The target is a DUF1810 domain-containing protein from Thiomicrorhabdus: MDDVLKTDSRSDDPYNLQRFIDGQAQVYDGVLSELQAGHKQTHWMWFIFPQLDGLGSRPWTVFYSIKNIEEARAYLEHPLLGKRLIQCTEAVMEHHNKSLLEIFGKPDNRKFCSCMTLFAAISDKPAFRQAIDRFCNGQADENSLALIRKLTPA

The starting design is a 92-residue minibinder: HLSKKERKAITKEYMKKLEKFFKKNAKKVNGNKKLGKLVKRLMKEYKGMSDEEIQRELEKIMQEAMKVLDDKEKKEFQDIFFPFMEFLDDDN

The site runs along the target's Arg58, Pro59, Trp60 and Phe63, and extends to His43, Trp46, Phe47 and Gln26. The binder covers it with helices 3 and 4 and a C-terminal loop. Every structure and outcome here is computed, and none is measured in an assay. Each trial mutates the best design so far, called the parent.

## Trial 1: M85I

The binder's Met85, in helix 4, rests on target Trp60. Should M85I count as a downgrade? Yes, it is predicted to be one. Isoleucine keeps that contact and adds target Trp46, so contacts alone don't explain the loss. Flexible methionine may simply fit better.

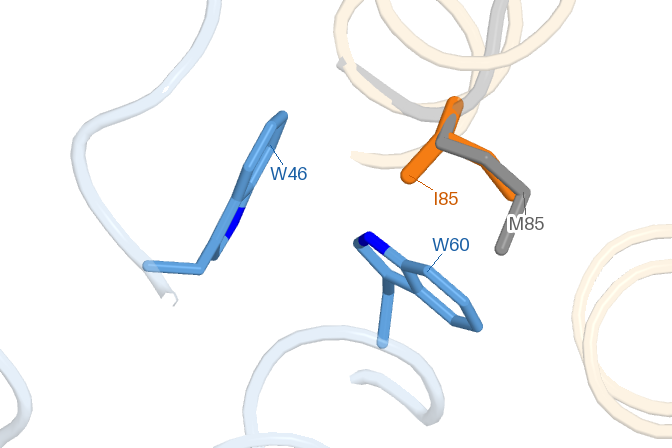
M85I beside target Trp46 and Trp60, with the old side chain gray, the new one orange and target residues blue. Here and below, any dashes link polar atoms that lie close in one sampled model; the description keeps to bonds found in a majority of the models.

## Trial 2: E59D

In helix 3, the binder's Glu59 lies against target Trp60 and Phe63. Does the E59D variant bind less well than the parent? Yes, far less well in the prediction. Aspartate only grazes the rings. Elsewhere, binder Glu52 loses its salt bridge to target Arg58 and binder Asp71 slips from target Gln26, though binder Glu86 gains a bridge to target Lys40. Aspartate probably offers the aromatic patch too little hydrocarbon while keeping the charge.

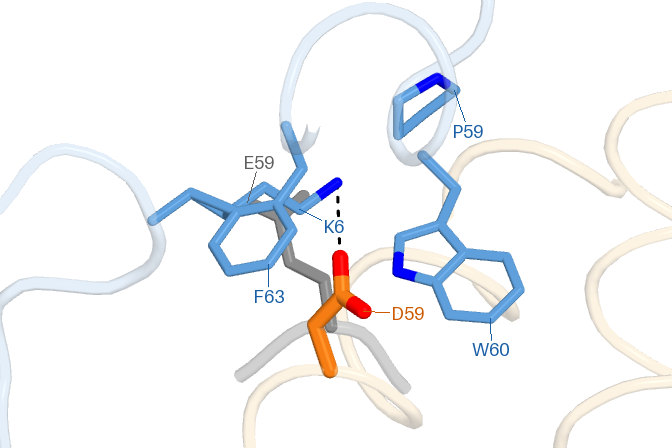
E59D with target Pro59, Trp60 and Phe63.

## Trial 3: D71Q

Binder Asp71, in helix 4, sits against target Gln26. How does D71Q alter the interaction? The computed interaction weakens. Glutamine hardly reaches Gln26, and the salt bridge from binder Glu52 to target Arg58 disappears. A short, acidic side chain may suit this spot better.

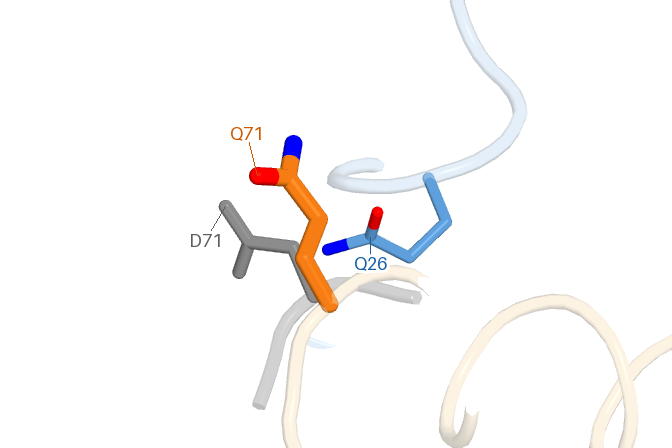
D71Q beside target Gln26.

## Trial 4: E52D

Binder Glu52, in helix 3, touches target Arg58 and Pro59 and forms a salt bridge with the arginine. Is E52D likely to make the binder stickier? Yes, it is predicted to be stickier, and it becomes the parent. Aspartate keeps the bridge and the Pro59 contact, while binder Glu86 gains a bridge to target Lys40. The shorter acid may hold its partner with less freedom of movement to give up.

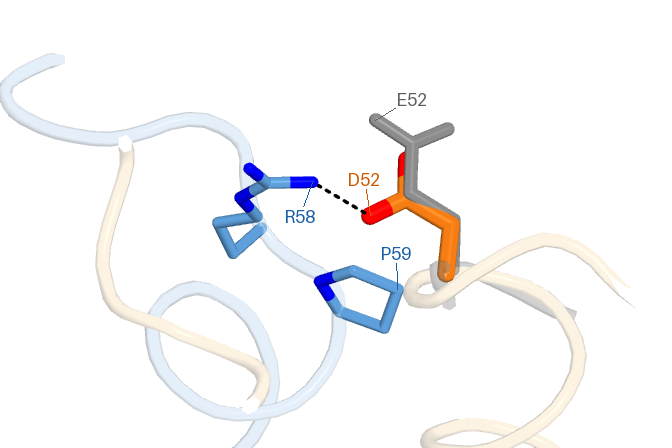
E52D with target Arg58 and Pro59.

## Trial 5: D90P

In the binder's terminal loop, Asp90 just brushes target Arg58. Does D90P improve the fit? No, predicted binding worsens sharply. Proline settles against Arg58, but binder Gln55 loses its hydrogen bond to the backbone of target Trp60, and binder Met62 leaves target Phe63. A stiffer loop may shift how helix 3 sits.

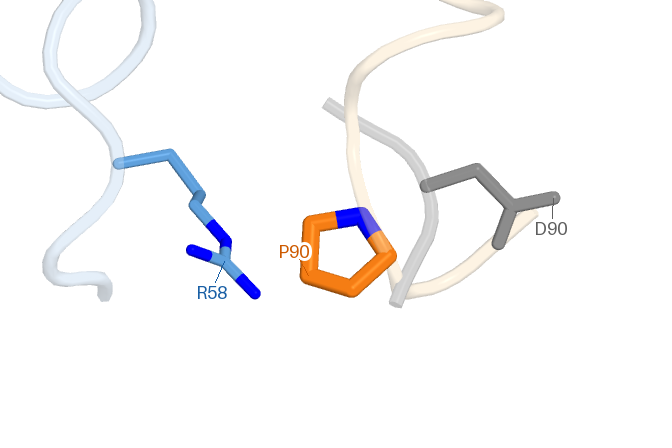
D90P beside target Arg58.

## Trial 6: R56K

Binder Arg56, in helix 3, leans on target Pro59. Would R56K be a step down? No, the prediction is essentially a sideways move, and the parent stays. Lysine makes the same contact, presumably because either long side chain can lay its hydrocarbon stem against proline.

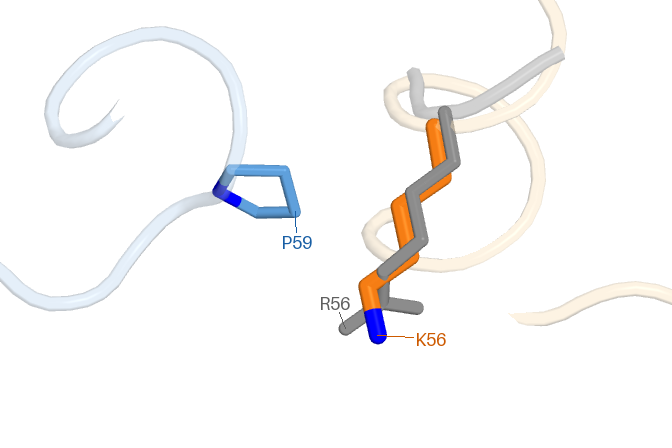
R56K beside target Pro59.

## Trial 7: E59D

With Asp52 now in the binder, its Glu59 still rests on target Trp60 and Phe63. Does E59D weaken binding in this parent? Yes, modelled binding is far weaker. This time aspartate stays against both rings, so lost contact is not the explanation. A charge held close to a nonpolar surface is a likelier cause.

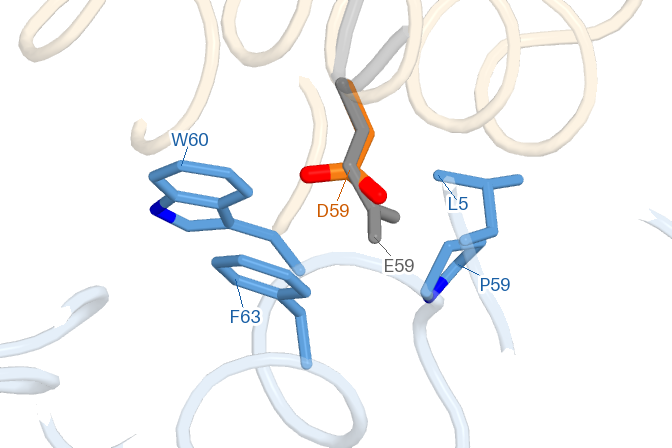
E59D with target Leu5, Pro59, Trp60 and Phe63.

## Trial 8: K75H

Binder Lys75, in helix 4, lies across target Gln26 and Val27. What does K75H do to the interaction? It is predicted to diminish it. Histidine only skims Gln26 and loses Val27, probably because its rigid ring lacks lysine's reach.

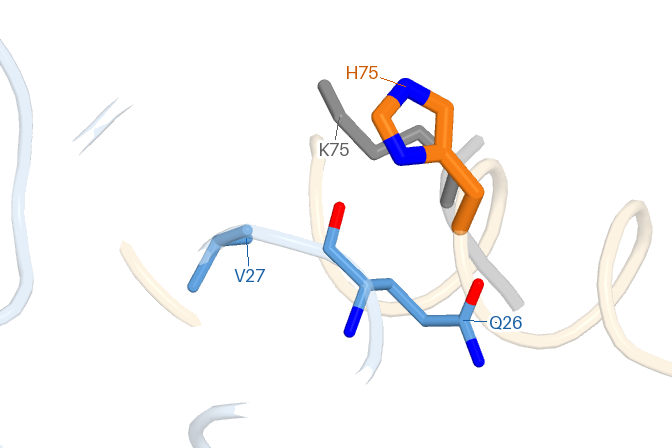
K75H with target Gln26 and Val27.

## Trial 9: D71L

In this parent, binder Asp71 makes only light contact with target Gln26. Is D71L likely to tighten the grip? No, the expected grip is much looser. Leucine also merely grazes Gln26, and binder Lys75 loses its contact there. Together with D71Q, this suggests a preference for a small, polar residue, though the direct contacts explain little.

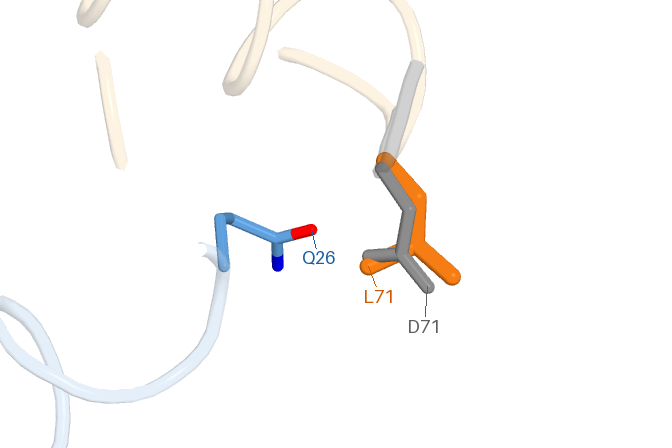
D71L beside target Gln26.

## Trial 10: Q55W/Q63L

In helix 3, binder Gln55 touches target Pro59 and Trp60 and hydrogen-bonds to the Trp60 backbone, while binder Gln63 brushes target Phe63. Does Q55W/Q63L improve complementarity? No, predicted binding is far worse. The binder cannot be placed reliably, so its new contacts are unknown. Bulky tryptophan may disrupt the backbone hydrogen bond, but the effects of the two mutations cannot be separated.

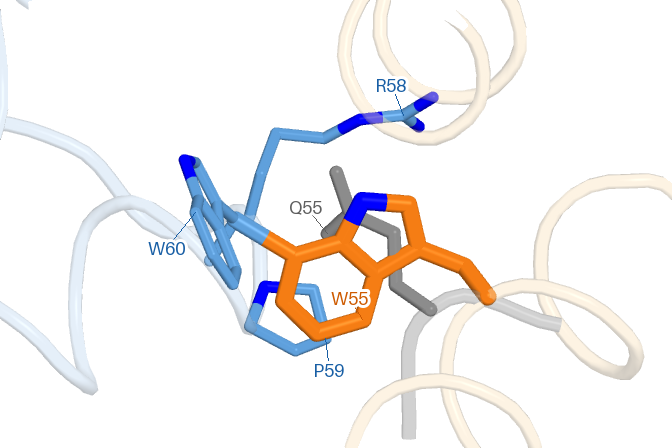
Q55W with target Arg58, Pro59 and Trp60.

## Trial 11: F82Y

Binder Phe82, in helix 4, nestles against target Phe47 and Trp60. Should F82Y be considered a downgrade? No, it is a predicted upgrade and is carried forward. Tyrosine keeps both aromatic contacts and hydrogen-bonds to the backbone of target Gly23. Its hydroxyl likely adds a polar anchor without disturbing the ring's fit.

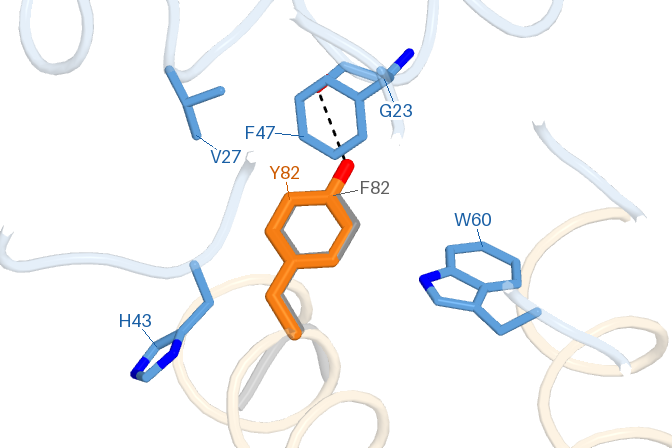
F82Y with target Gly23, Phe47 and Trp60.

## Trial 12: P83D

Next along helix 4, binder Pro83 touches target His43. Does the P83D variant bind less well? Yes, the computed drop is large. Aspartate still meets His43, but binder Glu86 loses its hydrogen bond to that histidine and its salt bridge to target Lys40. The new charge may push Glu86 aside, at a cost that outweighs moving it away from the like-charged target Asp108.

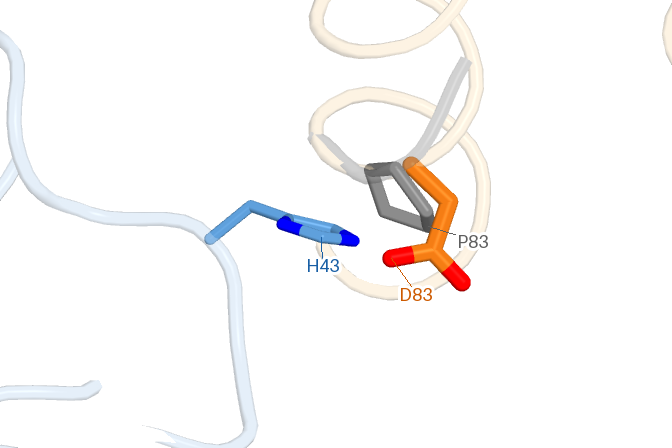
P83D beside target His43.

## Trial 13: E59V

Binder Glu59 still lies on target Trp60 and Phe63. Is E59V likely to make the binder stickier? Yes, predicted binding strengthens, and this variant becomes the parent. Valine touches the same rings, and binder Asp89 gains a hydrogen bond to target Trp46. Valine is short like aspartate but uncharged, which suggests that nonpolar character matters more here than length.

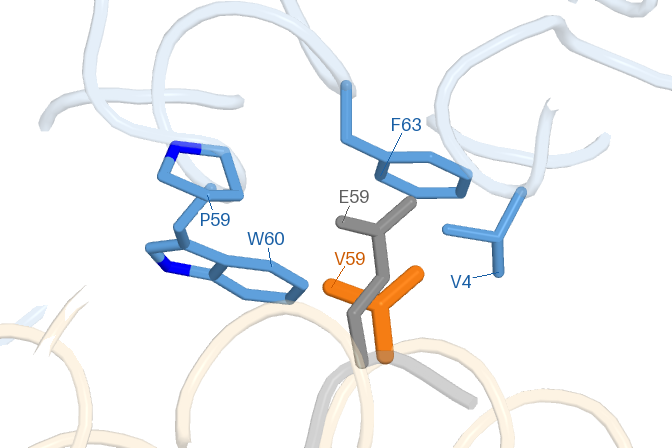
E59V with target Val4, Pro59, Trp60 and Phe63.

## Trial 14: D51E/V59I

In helix 3, binder Asp51 grazes target Arg58, and binder Val59 meets target Trp60 and Phe63. Does D51E/V59I make a better match? Yes, modelled binding improves, and both mutations are kept. Glu51 still only grazes Arg58, while Ile59 keeps both rings and adds target Val4 and Pro59. The backbone of binder Asp89 loses a hydrogen bond to target Arg58. Broader nonpolar packing is a plausible reason for the gain, but neither mutation is tested alone.

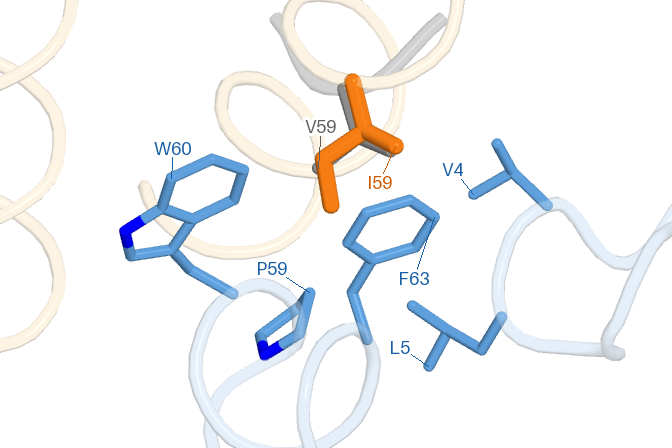
V59I with target Val4, Pro59, Trp60 and Phe63.

## Trial 15: M62S/M85I

Binder Met62, in helix 3, covers target Trp60 and Phe63, and binder Met85 meets Trp60 from helix 4. How does M62S/M85I change the interaction? The predicted interaction is weaker, so the parent stays. Serine makes no lasting target contact, isoleucine remains on Trp60, and binder Asp89 gains a hydrogen bond to the backbone of target Thr61. Lost packing at position 62 may matter, but M85I alone was unfavorable in an earlier parent, so either could contribute.

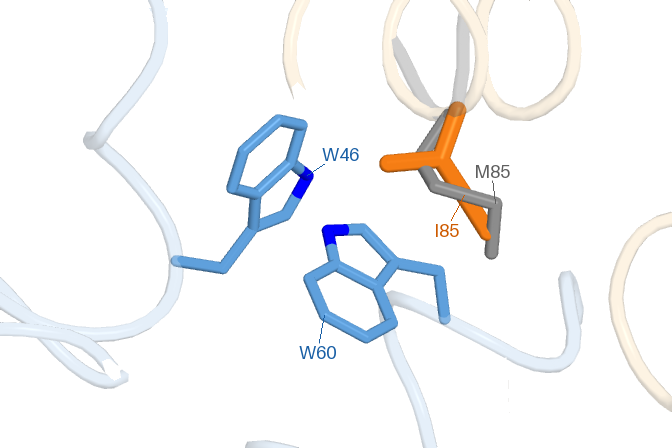
M85I with target Trp46 and Trp60.

## What this target wants

The best design carries D51E/E52D/E59I/F82Y. Its interface is modelled with confidence, and it is predicted to bind far better than the start.

Its sequence is: HLSKKERKAITKEYMKKLEKFFKKNAKKVNGNKKLGKLVKRLMKEYKGMSEDEIQRELIKIMQEAMKVLDDKEKKEFQDIFYPFMEFLDDDN

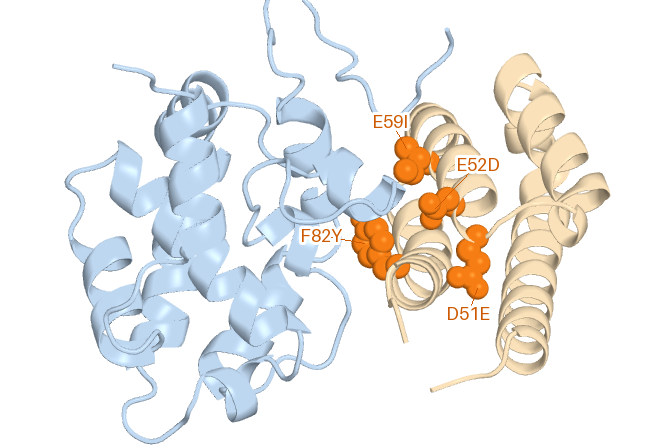
The final complex, with the target pale blue, the binder pale orange and side chains that differ from the start as orange spheres.

The predictions favor a nonpolar core around target Trp60 and Phe63, supplied by the binder's Ile59, Met62, Phe81, Tyr82 and Met85. Position 59 does best with a branched hydrophobic side chain, and position 82 with an aromatic ring that can also hydrogen-bond to the target backbone.

Around that core, they favor a short acid at binder position 52 facing target Arg58, and binder Asp71 and Lys75 beside target Gln26. Arginine and lysine serve about equally at binder position 56. Binder Gln55's bond to the target backbone and binder Glu86's links to target His43 and Lys40 look worth preserving, though that evidence is indirect.

In the binder, the predictions argue against aspartate at 59 or 83, glutamine or leucine at 71, histidine at 75, isoleucine at 85, proline at 90, and the pairs Q55W/Q63L and M62S/M85I.